Scientist: The target is the tunicamycin resistance protein from Bacillota.

Target sequence: MIIMINGAFGVGKTTIANQLLNEIENSMLYDPEEIGYMLRNVIPIDIKRTESATGDFQDLDLWKELTVDMGKKLITKYELNLIVPMTIREIEYFHYIYNGFKSIDKQTYHFCLNASKETIYERLRERGEEEGNWCFQQTDKCLAAYNQYEFGEYIDTEKKSIDEIIQHIKGKLNLL

Starting minibinder: QPSWEDQGNPLAALAGFLEFIRQHDPEDPAAFEEFIKDYNAEDRAYLRRRREYYLAWQRKLRRRAQ

Here is the predicted structure of the unmutated complex.
């Protein structure tokens, strides 16, 4: 099975993904940002600038293609359940990856963790991040996209404890 | 306009993290915060996730060994 955990930076998706790793047998974490960092380093700058004016590696067609292909290889070779923490804020990129994973494994689920901007900003400040830095800018972009488009099922992380979020997710997977 | 050239280097940051866990307890918050203090914001975010993934995987391996 493939479990996508989407959400803005600082929303708590790493905490949820790690708890799912502990509670789902025969599972691994798969973070597609590792593919993005590889592509950022190996693709010539002229090609990257042609595909993306913003410098976002998610705008590279190879990122979404390799994200799906890596998921396929991990499932077919190792027969592990995948827990996929990621931040997707473009609706077309979400559909490509979700549908790609769904074609590999019919048990593909997506949850978007949501919280207020104020809550996420408070967490960033507590970590010592400077106002308006990269982390804050990524938060703003993600929350704007989540308010404009439907990225599957949203989970309000301000109204639920970690354990309540995990039990909600597991209930959708029919593991309980 | 953001550029490809103004970004962090998470692969260099990963090499630093692998050295950090050889020398220090990865659960020590003071040692970790000292390690990441001079990285940029994107690399600090990456290193925080990488540490949490590493610790979660270590806990899972210990549970499977019981």
């Amino acid at each position: 099975m493939i479990i996508m955990i989407n959400g803005a930076f600082g929303v708590g998706k790493t905490t949820i993904a790690n708890q799912l790793l502990n509670e789902i047998e025969n599972s691994m974490l798969y973070d597609p940002e590792e593919i993005g960092y590889m592509l950022r380093n190996v693709i010539p700058i002229d090609i990257k600038r042609t595909e993306s004016a913003t410098g976002d590696f998610q705008d590279l067609d190879l990122w979404k293609e390799l994200t799906v292909d890596m998921g396929k290889k991990l499932i077919t070779k190792y027969e592990l359940n995948l827990i996929v923490p990621m931040t997707i804020r473009e609706i077309e990129y979400f559909h490509y990856i979700y549908n790609g994973f769904k074609s590999i494994d019919k048990q593909t689920y997506h949850f978007c963790l949501n919280a207020s901007k104020e809550t996420i900003y408070e967490r960033l400040r507590e970590r010592g991040e400077e106002e308006g830095n990269w982390c804050f800018q990524q938060t703003d972009k993600c929350l704007a996209a989540y308010n404009q488009y439907e990225f599957g099922e949203y989970i309000d992380t301000e109204k639920k404890s970690i354990d309540e979020i995990i039990q909600h997710i597991k209930g959708k997977l029919n593991l309980l | 306009q953001p550029s490809w050239e103004d970004q962090g280097n998470p692969l260099a940051a990963l090499a630093g993290f692998l050295e950090f866990i050889r020398q220090h307890d990865p659960e020590d918050p003071a040692a970790f915060e000292e390690f990441i203090k001079d990285y940029n914001a994107e690399d600090r975010a990456y290193l925080r996730r990488r540490r949490e993934y590493y610790l979660a995987w270590q806990r899972k391996l210990r549970r499977r060994a019981q």

Colleague: All the structures and binding outcomes here are predicted by computation, and none is measured.

Scientist: What happens with N9D and D43E in the binder?

Colleague: The pair is expected to enhance affinity. Loop residue N9 only grazes target N41, whereas D9 hydrogen bonds to it, plausibly because a carboxylate is a good acceptor for an amide. Position 43, in helix 3, has no lasting contact either way. Nearby contacts also shift, so D9 can't take sole credit. Both swaps carry forward.

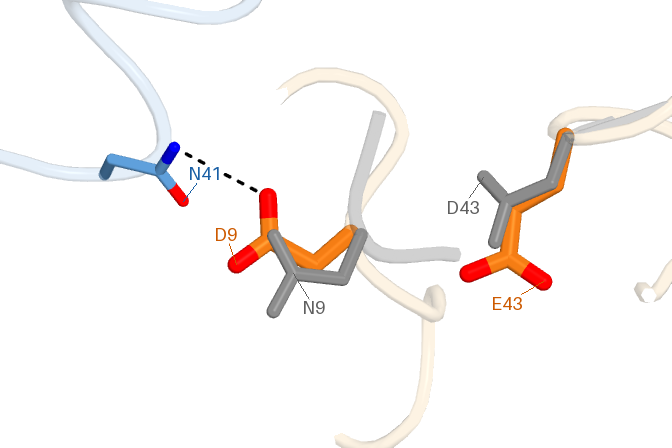
N9D and D43E with target N41, showing old side chains in gray, new ones in orange and target residues in blue. The close-ups each come from a single predicted structure, whose polar contacts are dashed; some don't hold up in repeat predictions, and the text doesn't count them.

Scientist: On that background, what about E5W, L11I and R63Q?

Colleague: Computed binding goes down sharply. W5 gives up a salt bridge to target R49 and takes over the pocket that binder W4 occupied, among target R40, I45, K48 and their neighbors. W4 moves toward target T54 and W134, so the extra tryptophan seems to compete for one site. I11 trades target M38 for N41, and Q63 loses a hydrogen bond to target N22's backbone.

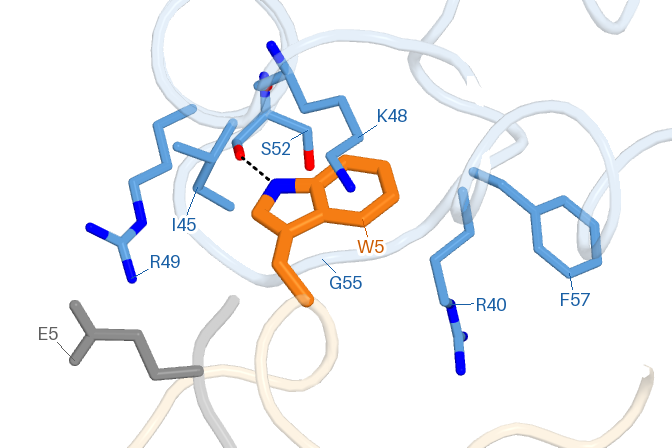
E5W with target R40, I45, K48, R49, S52, G55 and F57, the old binder overlaid on the new pose.

Scientist: And R44K with K60V, both in helix 3?

Colleague: They are predicted to destabilize the complex. K44 keeps the charge but loses the salt bridge to target E129, which binder R48 picks up. V60 still touches target L21, but has no amine to replace the lysine's hydrogen bonds to target S27 and nearby backbone.

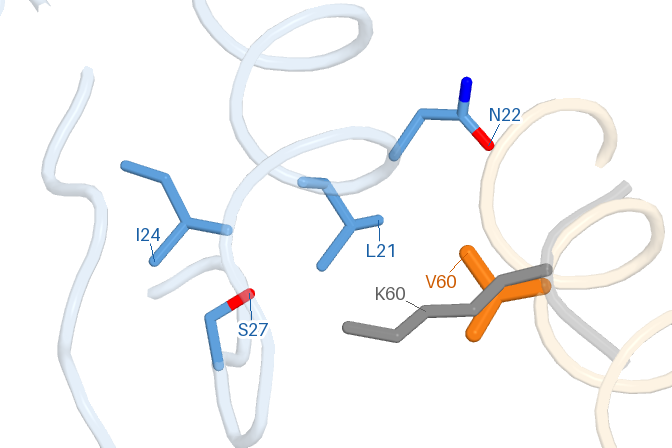
K60V with target L21, N22, I24 and S27.

Scientist: How do A45D, W57Y and Q58E fare?

Colleague: Computed binding goes up. In helix 3, A45 only brushes target W134 and C135, while D45 packs against target F9 and forms a salt bridge with R127, despite lying near the target's acidic E33. W57 hardly reaches target L21; Y57 rests on L21 and L29 and hydrogen bonds to L29's backbone, presumably through its hydroxyl. Position 58 has no steady partner. Either set of new contacts could be responsible, and all three swaps join the best design so far.

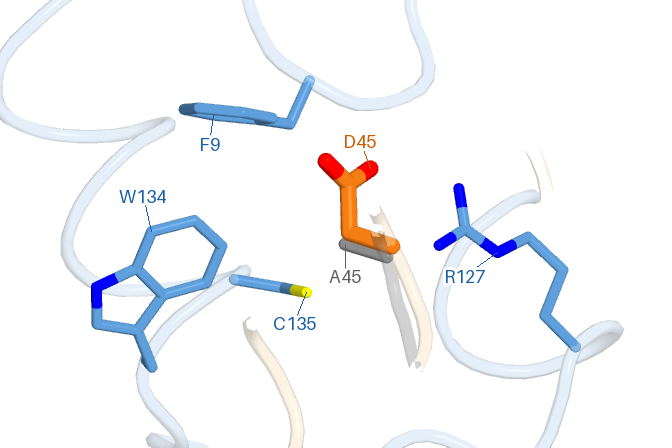
A45D with target F9, R127, W134 and C135.

Scientist: What do W4E, P10F and L11K do?

Colleague: They are expected to reduce affinity greatly. W4 fills a pocket running from target R40 to L60 and hydrogen bonds to the backbone of K48 and S52; E4 touches only I45. In helix 1, F10 sits on target Y37 as proline does, but K11 loses leucine's packing against Y37 and M38. The loss of nonpolar contact is a likely cause.

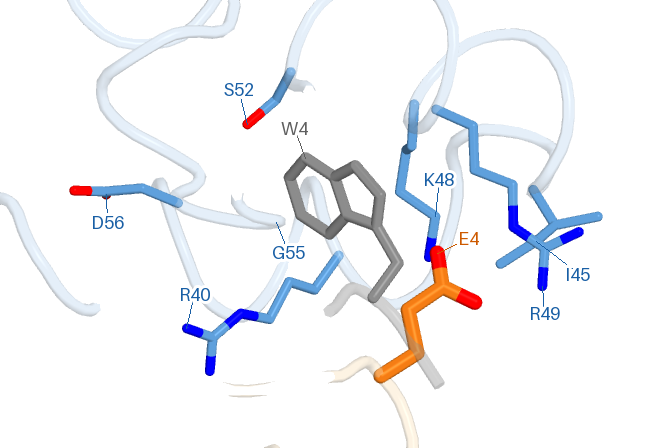
W4E with target R40, I45, K48, R49, S52, G55 and D56.

Scientist: Take Q1A, Q7E and R59Q next.

Colleague: Computed binding falls. Loop residue Q7 hydrogen bonds to both target R40 and the backbone of G55. E7 forms a salt bridge with R40 but loses G55, perhaps because it lacks the amide's hydrogen bond donor. Q59 gains a hydrogen bond to target N22, and position 1 stays out of contact. The new bonds apparently don't make up for what is lost.

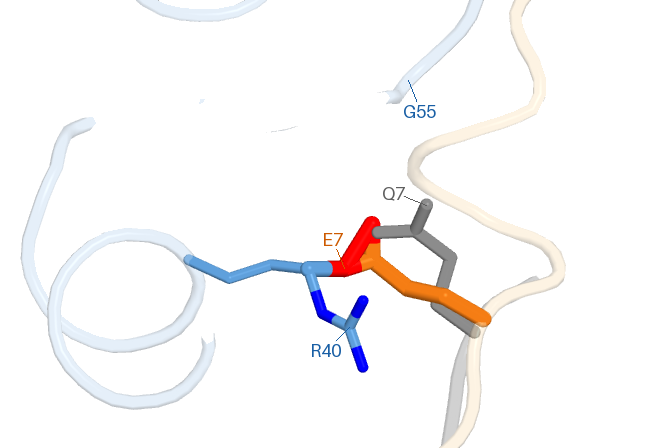
Q7E with target R40 and G55.

Scientist: What about Q1F, Q7L and D9L?

Colleague: This variant is predicted to destabilize the complex severely. L7 lies against target R40 and G55, but cannot reproduce glutamine's hydrogen bonds. L9 likewise drops the bond to target N41, and F1 finds no steady partner. That suggests this part of the loop needs polar groups.

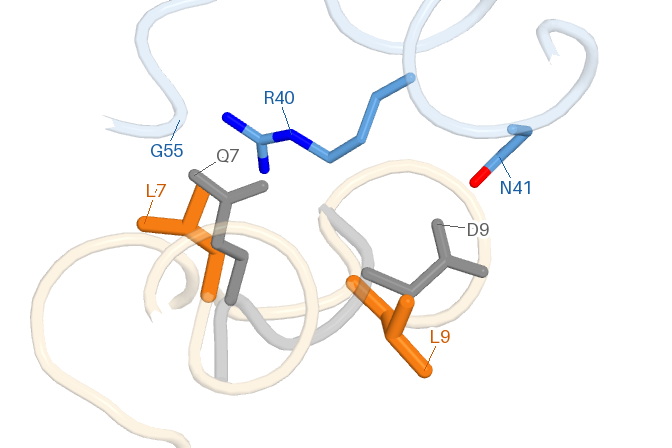
Q7L and D9L with target R40, N41 and G55.

Scientist: And P26A with R62E?

Colleague: Computed binding stays about level. Neither binder position has a lasting target contact before or after, which may explain why even a charge reversal is tolerated. Neither swap is kept.

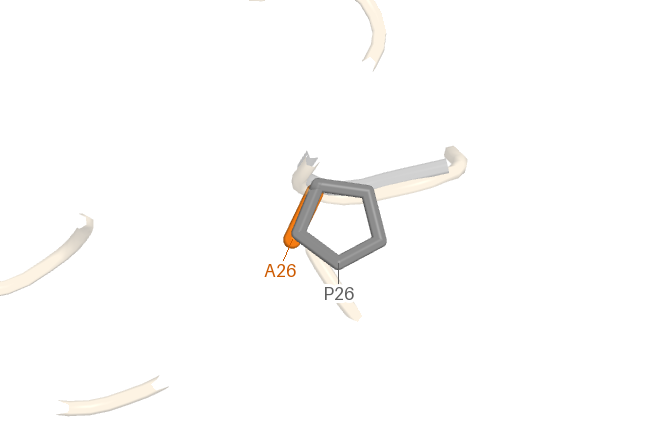
P26A, with no target residue near enough to draw.

Scientist: What comes of S3T and W4N?

Colleague: Affinity is expected to drop. T3 loses serine's glancing contact with target T54 and G55. Probably more important, the small, polar N4 keeps none of tryptophan's packing or backbone hydrogen bonds.

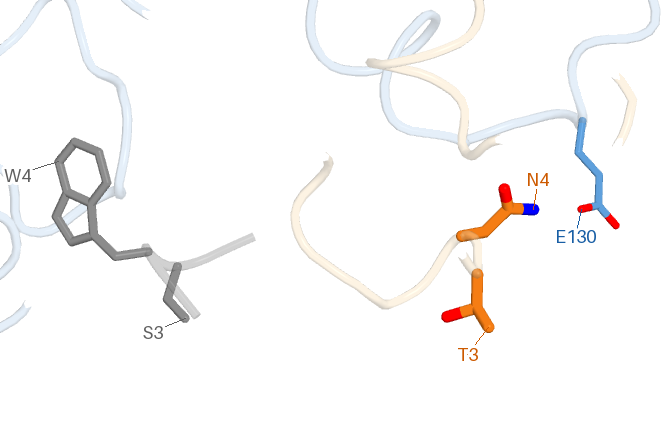
W4N and S3T with target E130, the old binder overlaid on the new pose.

Scientist: How about E33K, Y46H and K60M in the binder?

Colleague: Together they are predicted to destabilize the complex. Position 33, in helix 2, goes from skimming target R127 to no steady contact. H46 keeps the hydrogen bond to target E34 and the packing on Y37, but no longer packs against E34. M60, like valine, retains target L21 while losing the hydrogen bonds, again suggesting that lysine's amine matters.

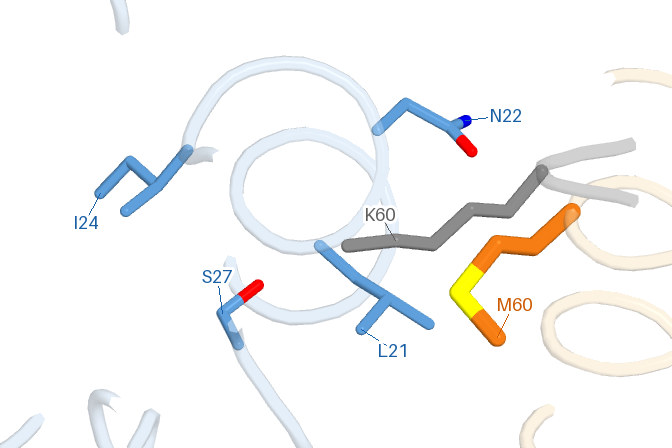
K60M with target L21, N22, I24 and S27.

Scientist: What is the outcome for P10M, A41T and E42D?

Colleague: Computed binding goes down steeply. M10 still touches target Y37, but binder D9 and L11 lose their contacts, possibly because proline helps shape the start of helix 1. T41 adds target N133 to its contact with W134. The shorter D42 keeps the salt bridge to target R40 but loses W134. No single swap can be blamed.

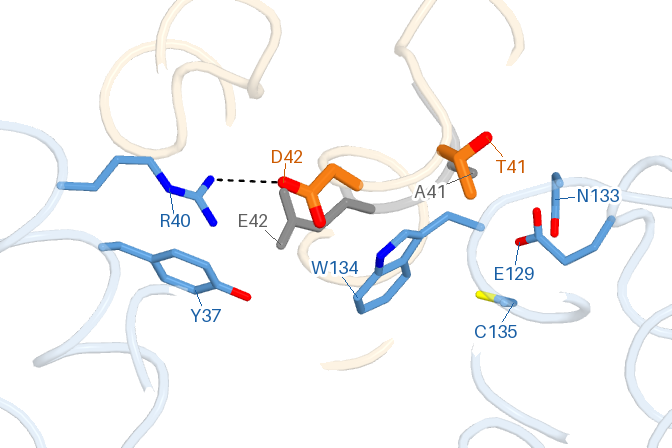
A41T and E42D with target Y37, R40, E129, N133, W134 and C135.

Scientist: Suppose P26A is paired with S3G.

Colleague: Predicted affinity is essentially unchanged. G3, like serine, only skims the target around T54 and G55, and position 26 stays clear of the interface. Neither side chain seems to contribute much, and the best design so far stands.

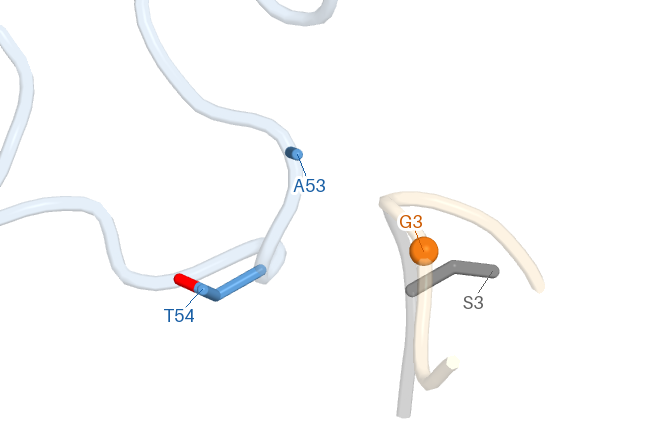
S3G with target A53 and T54.

Scientist: What about D45N and Y46Q?

Colleague: They are expected to reduce affinity. Neutral N45 packs against target F9 and W134 but forfeits the salt bridge to R127. Q46 keeps target Y37 and loses E34, while binder D9 and L11 also lose contacts. This fits a need for the acid at 45 and the ring at 46, though the variant doesn't separate them.

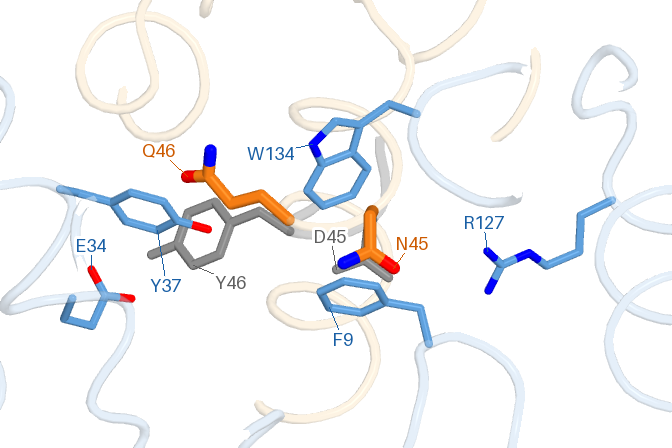
D45N and Y46Q with target F9, E34, Y37, R127 and W134.

Scientist: And G8R with R48A?

Colleague: A large fall in binding is predicted. Loop position 8 only grazes target R40 either way. Binder R48 packs against target R127 and hydrogen bonds to its backbone despite their like charges, and alanine does neither. Binder L11 and A41 lose their packing too. Replacing glycine might also strain the loop, but the contacts can't establish that.

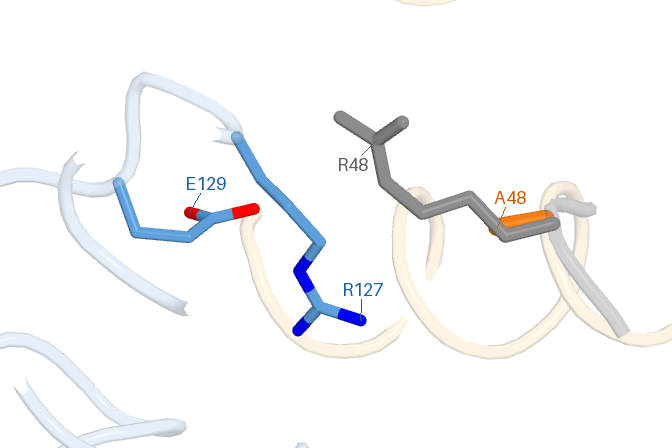
R48A with target R127 and E129.

Scientist: How does the binder respond to W4I, R48W and R59K?

Colleague: Computed binding goes down. I4 is hydrophobic, yet it reaches only target I45 and R49, suggesting that the pocket needs size and shape as well. W48 packs on target R127 without arginine's backbone hydrogen bond. K59 makes closer contact with target N22, apparently too little to compensate.

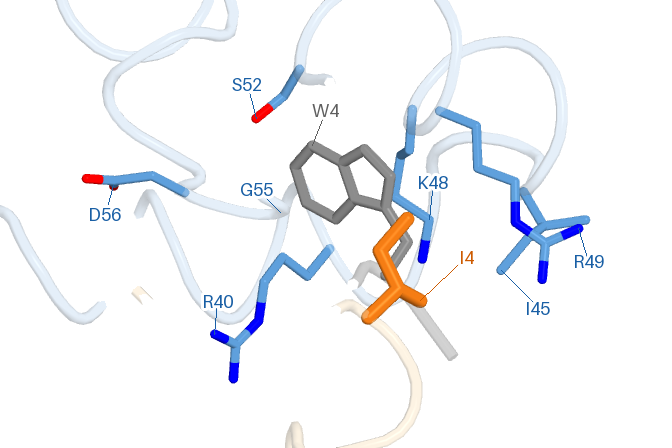
W4I with target R40, I45, K48, R49, S52, G55 and D56.

Scientist: What do A41F and Y53E bring?

Colleague: The pair is predicted to destabilize the complex. F41 extends alanine's contact with target W134 to F9, E129 and C135, although binder E42 loses W134. Further along helix 3, Y53 packs on target T14, L29, D31 and P85 and hydrogen bonds to D31. E53 keeps only L29, and an acid probably sits poorly near D31. That loss could mask any benefit from F41.

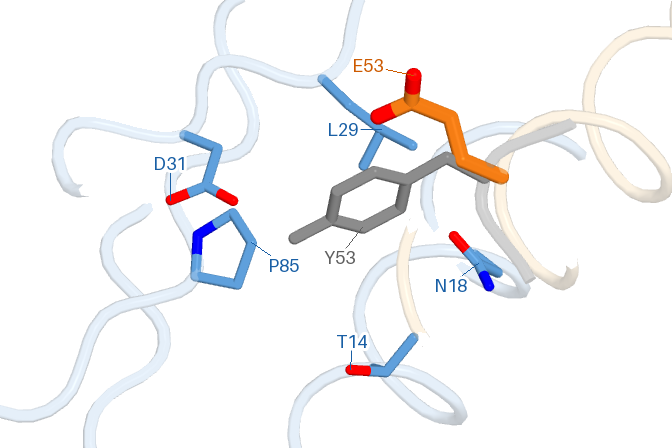
Y53E with target T14, N18, L29, D31 and P85.

Scientist: And Q1E, W4Y and E42K?

Colleague: Expected affinity drops markedly. E1 gains a salt bridge to target K141, but Y4, though aromatic, touches only R49 in the tryptophan's pocket. K42 keeps target W134 while replacing the salt bridge to R40 with a like charge, which is probably repulsive. Binder D9 and L11 lose their earlier contacts as well.

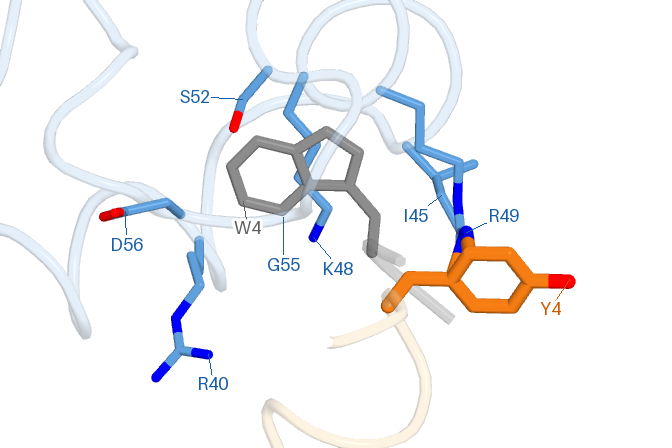
W4Y with target R40, I45, K48, R49, S52, G55 and D56.

Scientist: Which design comes out best overall?

Colleague: The one carrying N9D, D43E, A45D, W57Y and Q58E. It is predicted to bind better than the start, with a confidently modelled interface.

Final sequence: QPSWEDQGDPLAALAGFLEFIRQHDPEDPAAFEEFIKDYNAEERDYLRRRREYYLAYERKLRRRAQ

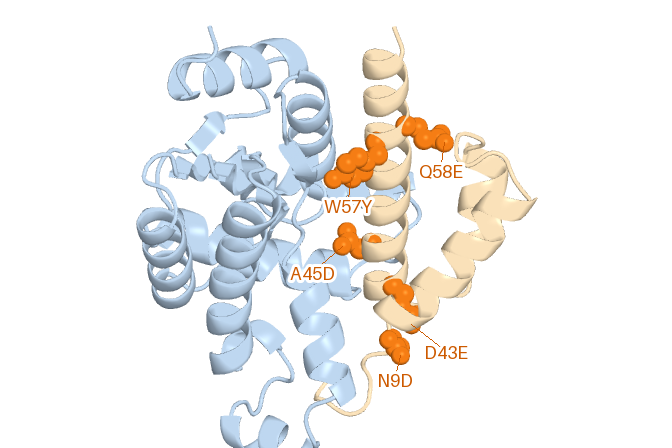
The final complex, with the target in pale blue, the binder in pale orange and side chains that differ from the start as orange spheres.

Scientist: So what does this target want from a binder?

Colleague: The predictions favor an interface carried by the opening loop, the start of helix 1 and helix 3, though combined swaps leave each residue's share uncertain. In the loop, they favor tryptophan at 4 for the pocket around target I45, with Q7 and D9 hydrogen bonding to target R40, G55 and N41. Binder P10 and L11 supply nonpolar packing on target Y37.

Along helix 3, they favor acids at 42 and 45, facing target R40 and R127, and arginines at 44 and 48, reaching target E129 and the R127 backbone. Binder R49 and R50, never swapped, pair with the target's acidic D31, E33 and E34. Tyrosines at 46, 53 and 57 combine packing with hydrogen bonds, and K60 offers an amine to target S27 and nearby backbone.

The predictions argue against replacing W4, adding a rival tryptophan beside it, putting nonpolar side chains at 7, 9 or 60, or placing like charges at 42 against target R40 or at 53 against target D31. Binder positions 3, 26 and 62 appear to tolerate change, with no predicted gain.